A three-stranded minibinder on the helices of a HEPN domain

One tyrosine stands out in the site we are looking at today, because it is the only aromatic residue there. Around it lies a mostly helical surface of aliphatic, polar and charged side chains. The target is a HEPN domain-containing protein from Nitrososphaerota, and our sequence may be just one domain of it.

Here is the target: MSASQRAGLREVWKTFREIVADLRGFLETDDYRYVVMAYEKAESLASSKEVVELSGVRDLLENLRHMRDRLEKSGYKLSTLEHGLLAQQAVYVISRSNILATGLEFRFKRARGG

And here is the 68-residue minibinder we start from: RRSPFRSALLDYISNDGSVYATIYVKKDLRTGRVQVYQHAETSDGSPLTAEQKAEVLRKIEELIREVD

Backbone model:
């Protein structure tokens, strides 16, 4: 893996960590703006060459898009039940983002060790 | 400025790497109501076994105690 590829993937890894941080902010404060922030970061990832071939990124984007779309449809006002479903989806996205970030960490570790 | 909630988040990987779980627990300090949100999956995509589900449940119980 080239130094340029490694730098690009490190930025992708950082973006996954930021998505996690945003969704933690949503869970802790119930502020839906955090969901929009996470979605926008995921959307920017989708345009990256380093990301287009990563397994699982499309699922991540799909889930965040669904969450954003649900909020837009509701006018950013969800019932208690709907809020709970959104929170559950946020936990799923956090899980997937952490798995993807961990996978990239192993790639970095092997490249450094090698 | 104190939040009316106490919460905890756990990102869990089992010792053998076969189970990943994310668990979020939120307690409303006004009512005492506890909400649990979680996602768990196996590394190979197979359904969690009863033993793996029990392991995740133990982690959930630990987190509930943390916010109590």

Every gain, loss and tie you will hear about is a computed estimate, as is every structure, and none is a measurement.

The binder meets the target with three strands. On the first, Leu9 lies against the target's Arg24, and Asp11 hydrogen-bonds to Asn98. On the second, Tyr20 touches the target's Ile99, Thr22 sits against Val91, Ile94 and Ser95, Tyr24 meets Leu27, and Lys26 forms a salt bridge with Asp30. On the third, Tyr37 covers the target's Gly84, Ala87, Gln88 and Val91, the backbone of Gln38 hydrogen-bonds to Gln88, and His39 rests on Ser95 and that lone tyrosine, Tyr92. Glu41 pairs with the target's Arg96 and also touches Ile99.

We compare each new design with the working design, meaning the best one so far. Substitutions always refer to the binder.

We begin on the second strand with Y24F, and this design is far superior by the score. The tyrosine lay against the target's Leu27 and hydrogen-bonded to its backbone. Phenylalanine gives up that bond, keeps the contact with Leu27 and adds one with Glu28. A hydrogen bond has to repay the cost of taking its partners out of water, so one reading is that a plain ring settles here more comfortably than a ring with a hydroxyl. Y24F goes into the working design.

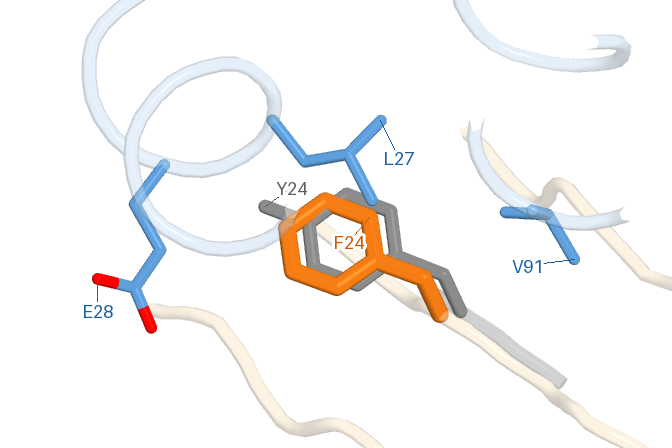
Y24F beside the target's Leu27, Glu28 and Val91, with the old side chain in gray, the new one in orange and target residues in blue. In every panel, a dashed line is a polar contact in that particular model; the discussion ignores those that don't recur across predictions.

Now take T22S together with R33H. By the score, the result is level with the working design. Thr22 touched the target's Val91, Ile94 and Ser95, whereas serine, a methyl group smaller, reaches only Ser95. On the third strand, Arg33 just grazed the target's Thr80, and histidine has no lasting partner. Contacts disappear at no evident cost, which suggests that the methyl contributes little. We keep neither substitution.

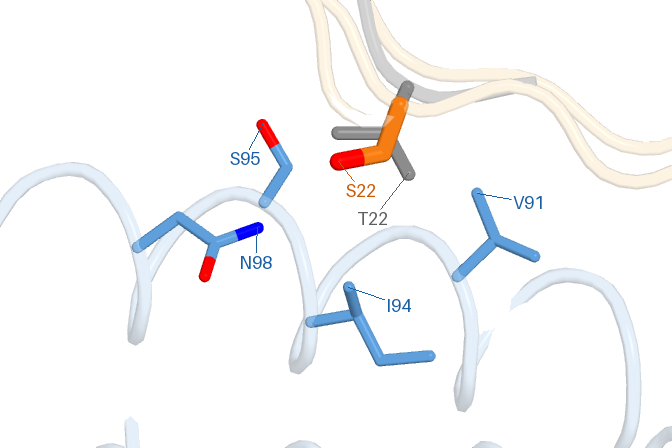
T22S with the target's Val91, Ile94, Ser95 and Asn98.

F5Y, on the first strand, also comes out about even. Phenylalanine only brushes the target's Glu28 and Asp30, and tyrosine does the same. The added hydroxyl finds no steady partner at this edge of the site, and the working design stands.

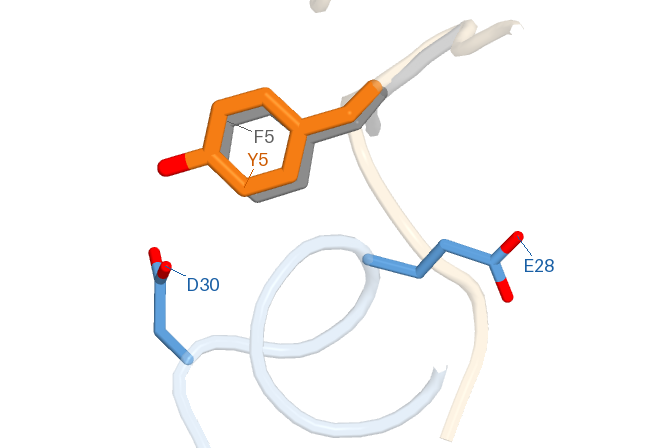
F5Y near the target's Glu28 and Asp30.

With F24I we get a design that is far inferior by the score. Isoleucine still touches the target's Leu27 but no longer reaches Glu28. There are shifts elsewhere too: the binder's Asp11 gains a salt bridge with the target's Arg24, and His39 picks up Val91 while Tyr37 loses it. Being hydrophobic is apparently not enough at position 24, where a short, branched side chain may fill the space less well than a flat ring. Phenylalanine stays.

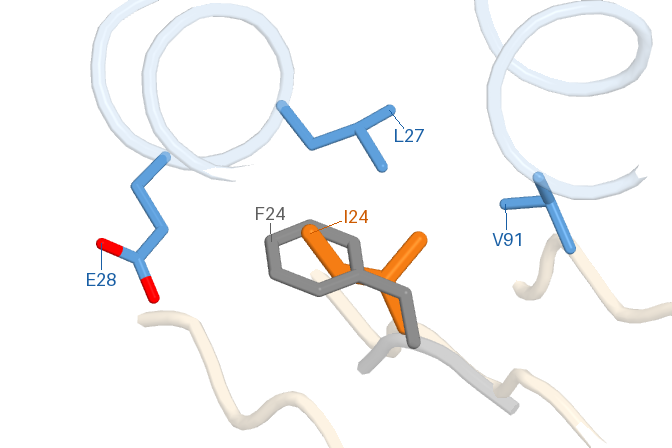
F24I with the target's Leu27, Glu28 and Val91.

The pair R30D and D68Q makes no real difference to the score. Both are loop positions in the binder, and neither engages the target before or after. The model does rearrange a little: Phe5 settles against the target's Glu28 and Glu41 against Arg96, while Phe24 loses Glu28 and Lys26 loses a hydrogen bond to the backbone of Leu27. Notice that the Glu28 contact can vanish without a penalty, so it is unlikely to be the whole explanation for phenylalanine at 24. We set both substitutions aside.

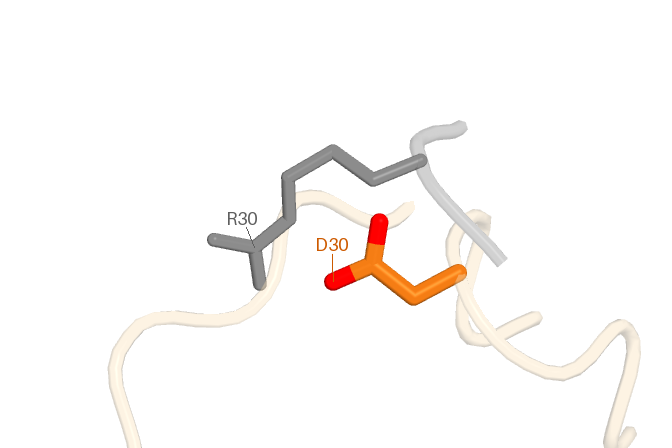
R30D in a binder loop, with no target residue near enough to be drawn.

Y20Q, on the second strand, ties with the working design. The tyrosine ring lay against the target's Ile99, and glutamine instead makes a hydrogen bond to Ser95. A nonpolar contact is traded for a polar one, apparently at about equal value. The tie leaves Tyr20 in place.

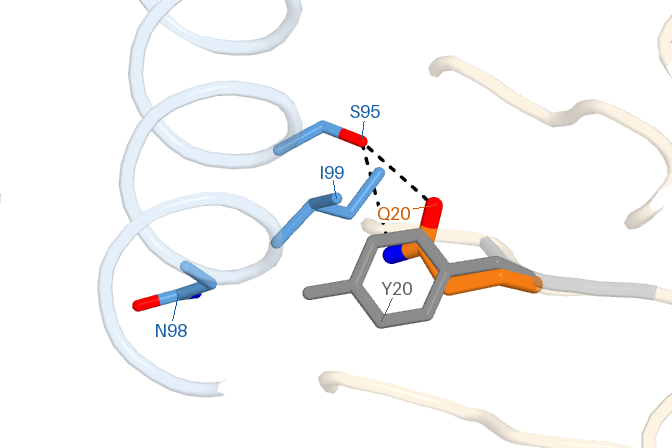
Y20Q among the target's Ser95, Asn98 and Ile99.

For L9M, the score is again essentially unchanged. Leucine on the first strand leans on the target's Arg24, and so does methionine. Arginine has a hydrocarbon stem beneath its charged tip, and either of these similarly sized, nonpolar side chains can plausibly make use of it. We stay with leucine.

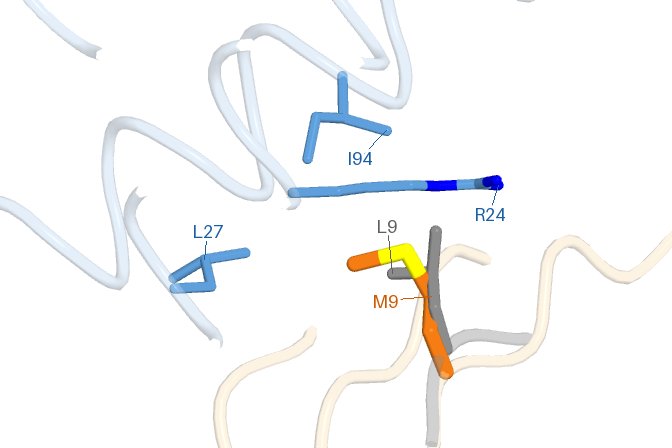
L9M with the target's Arg24, Leu27 and Ile94.

Combine S7N with Y37P, and the design is inferior by the score. On the first strand, serine scarcely reached the target's Glu28, and asparagine now rests against it. On the third, proline keeps Ala87 and Val91 but gives up the tyrosine's contacts with Gly84 and Gln88. Glycine and alanine leave a low patch on a helix, which a broad ring is well shaped to cover. Proline is also awkward in a strand, since it lacks a backbone amide hydrogen. That makes Y37P the likelier cause, although the pair cannot prove it, and we drop both.

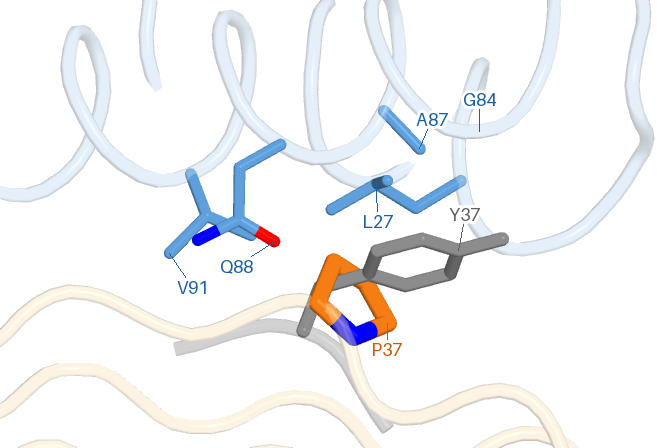
Y37P facing the target's Leu27, Gly84, Ala87, Gln88 and Val91.

Next come Y20L and F24W, which together are far inferior by the score. Leucine preserves the contact that Tyr20 had with the target's Ile99. Tryptophan holds on to Leu27 but loses Glu28, and its double ring may be too bulky to sit as phenylalanine does. With two substitutions on the same strand we cannot divide up the loss, and neither is carried forward.

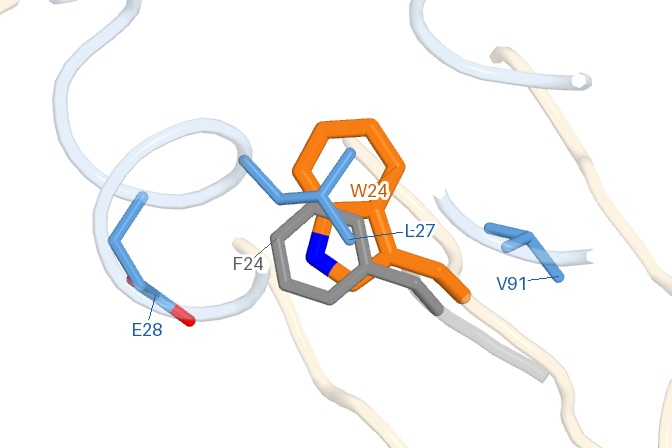
F24W, made alongside Y20L, with the target's Leu27, Glu28 and Val91.

When F24W is paired with F5Y, the score rates the design inferior, though by a less dramatic margin. Tryptophan once more touches only the target's Leu27. Tyr5 loses even the glancing contacts of Phe5, and the binder's Lys26 loses its hydrogen bond to the backbone of Leu27. Because F5Y alone was neutral, suspicion falls on the tryptophan. Position 24 seems to call for a particular size and shape, and we keep Phe24.

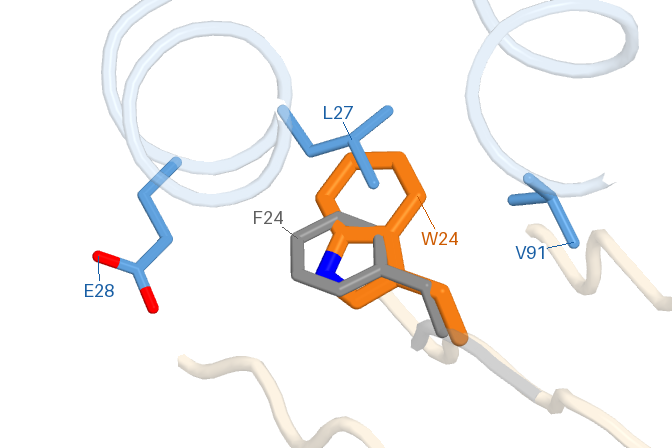
F24W, made alongside F5Y, with the target's Leu27, Glu28 and Val91.

On the third strand, Q38M with E41D is on a par with the working design. Position 38 hydrogen-bonds to the target's Gln88 through its own backbone, so methionine can do that just as glutamine did. Aspartate is shorter than glutamate but still forms the salt bridge with Arg96. The binder's Thr22 also gains a hydrogen bond to Ser95. The existing interactions survive, which may explain the tie, and we adopt neither substitution.

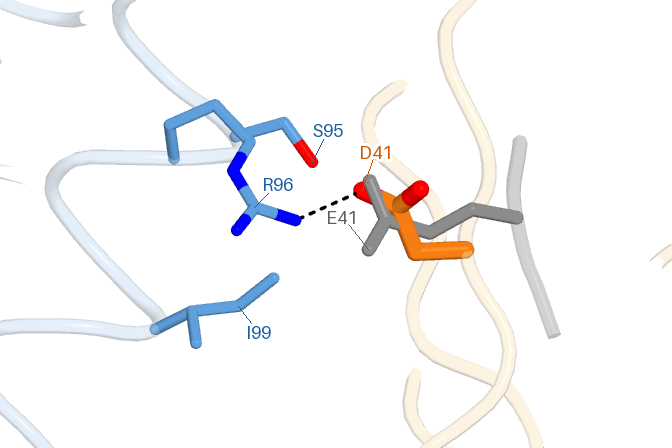
E41D, made alongside Q38M, with the target's Ser95, Arg96 and Ile99.

The design carrying Y37K and E41L is far inferior by the score. Lysine still reaches the target's Gly84, Gln88 and Val91, but it misses Ala87 and brings a flexible, charged chain to a largely nonpolar patch. Leucine lies against Arg96 and Ile99 but cannot form a salt bridge. Either change could be costly, and both are discarded.

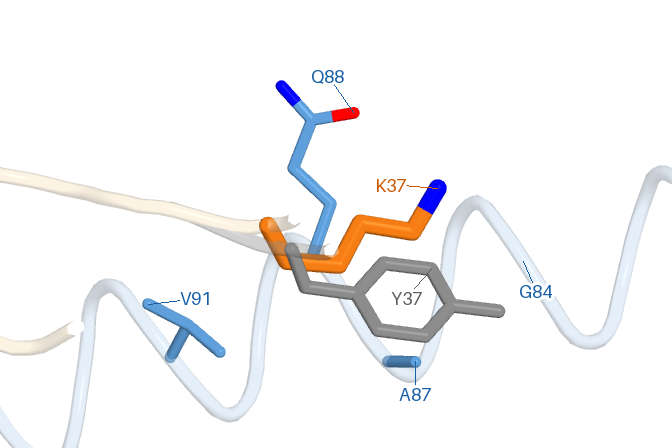
Y37K over the target's Gly84, Ala87, Gln88 and Val91.

E41D on its own leaves the score about where it was. Aspartate pairs with the target's Arg96 just as glutamate does. Arginine is long and flexible, so it can presumably meet an acid of either length. The working design retains Glu41.

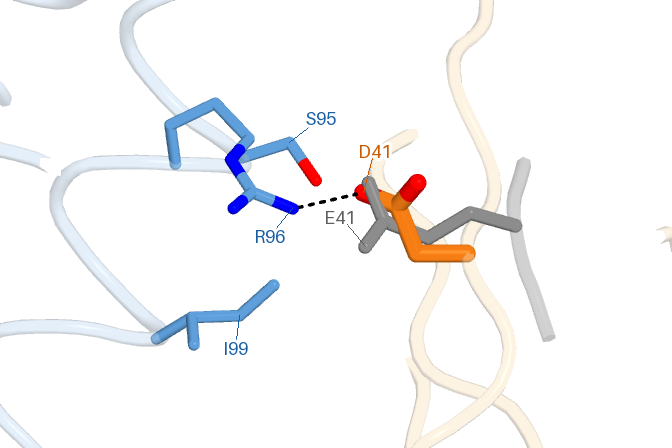
E41D alone, with the target's Ser95, Arg96 and Ile99.

E41L on its own gives an inferior design by the score. The salt bridge with the target's Arg96 is gone, and leucine touches only Ile99. Set beside the aspartate result, this points to negative charge as the useful property at position 41. The loss is also smaller than it was with Y37K included, which suggests that the lysine did harm of its own. We leave the leucine out.

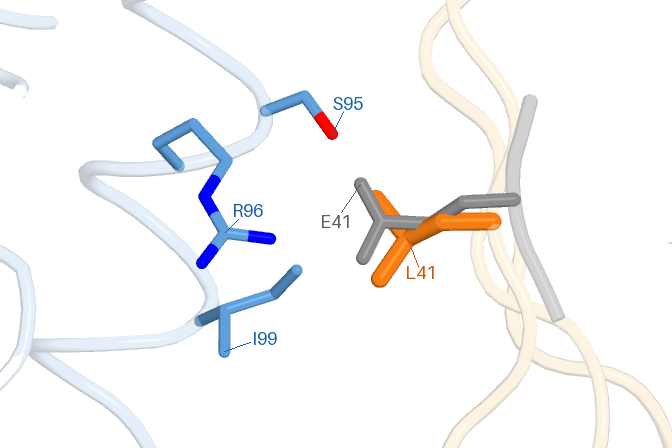
E41L with the target's Ser95, Arg96 and Ile99.

Now consider Y37T with E41A, a combination that the score finds far inferior. Threonine generally suits a strand, but here it reaches only the target's Gln88 and Val91, leaving Gly84 and Ala87 uncovered. Alanine loses the salt bridge with Arg96 and makes no lasting contact in its place. Both losses probably matter, in proportions we cannot tell, and the working design is unchanged.

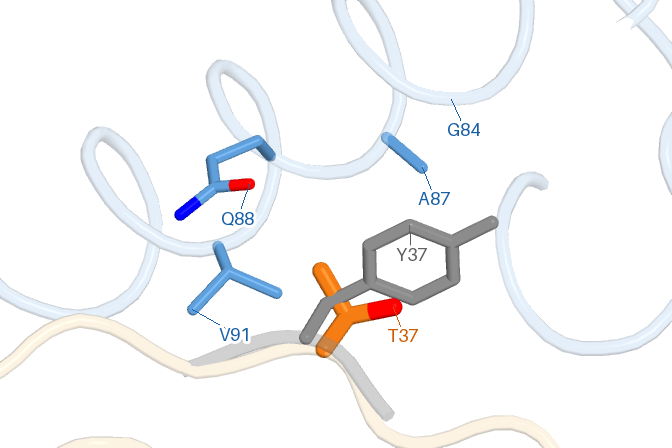
Y37T, made alongside E41A, with the target's Gly84, Ala87, Gln88 and Val91.

F5T and K59L together are superior by the score. Phe5 grazed the target's Glu28 and Asp30, and threonine grazes only Glu28. Position 59, in the binder's helix, stays clear of the target whether it is lysine or leucine. The contacts do not explain this gain. Threonine favors strands and leucine favors helices, so the binder's own fold may benefit, but that is a guess and neither substitution is tested alone. Both join Y24F in the working design.

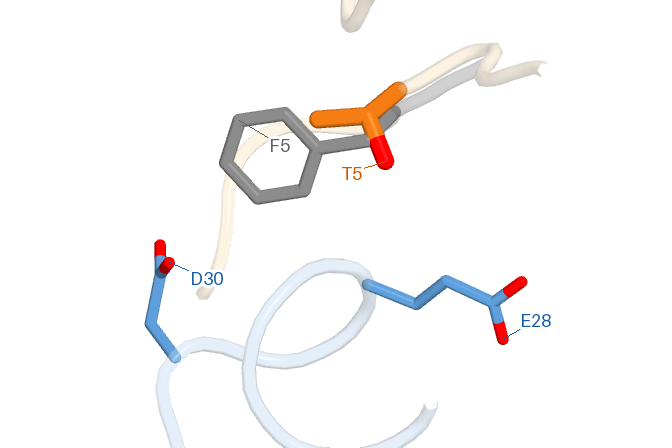
F5T near the target's Glu28 and Asp30.

Against this updated working design, Y37S with E41K is far inferior by the score. Of the patch that tyrosine covered, serine touches only the target's Val91. Where glutamate paired with Arg96 and touched Ile99, lysine places a positive charge close to the arginine's own. The binder's Lys26 also loses a hydrogen bond to the backbone of the target's Glu28. Lost coverage and charge repulsion are both plausible causes, and we take neither substitution.

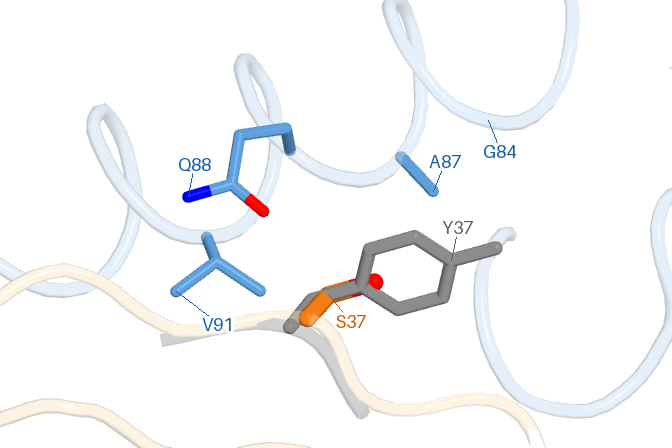
Y37S, made alongside E41K, with the target's Gly84, Ala87, Gln88 and Val91.

That brings us to the best design overall, which carries F5T, Y24F and K59L. It is far superior to the starting design by the score, and its interface is predicted with confidence, though whether it really binds is unknown.

Here is its sequence: RRSPTRSALLDYISNDGSVYATIFVKKDLRTGRVQVYQHAETSDGSPLTAEQKAEVLRLIEELIREVD

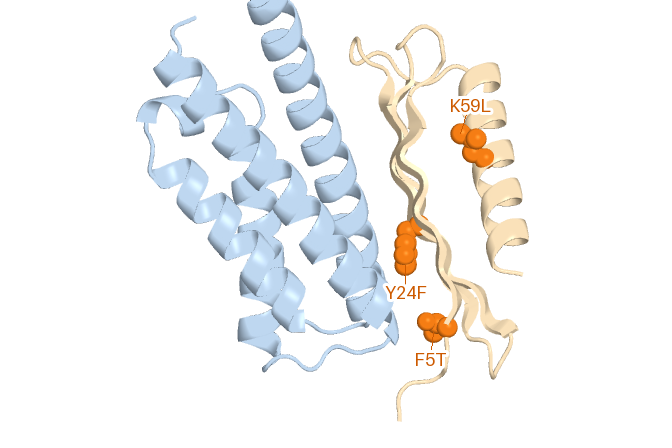
The whole final complex, with the target in pale blue, the binder in pale orange and the side chains that differ from the start as orange spheres.

So what does this target want from a binder? At binder position 24, against the target's Leu27 and Glu28, the predictions favor phenylalanine over tyrosine, isoleucine and, on the evidence of paired substitutions, tryptophan. At 41 they favor an acid, glutamate or aspartate, to meet the target's Arg96. At 37 they favor tyrosine spread across Gly84, Ala87, Gln88 and Val91, bearing in mind that this position is never changed alone.

Around these, the modelled interface keeps the binder's Asp11 at Asn98, Lys26 at Asp30 and His39 at Tyr92, none of which is varied. Positions 9, 20, 22 and 38 each tolerate an alternative, and threonine at 5 with leucine at 59 is favored as a pair. What the predictions tell us to avoid is a branched or oversized side chain at 24, a small residue, proline or lysine at 37, and a neutral or positive side chain at 41, facing the target's Arg96.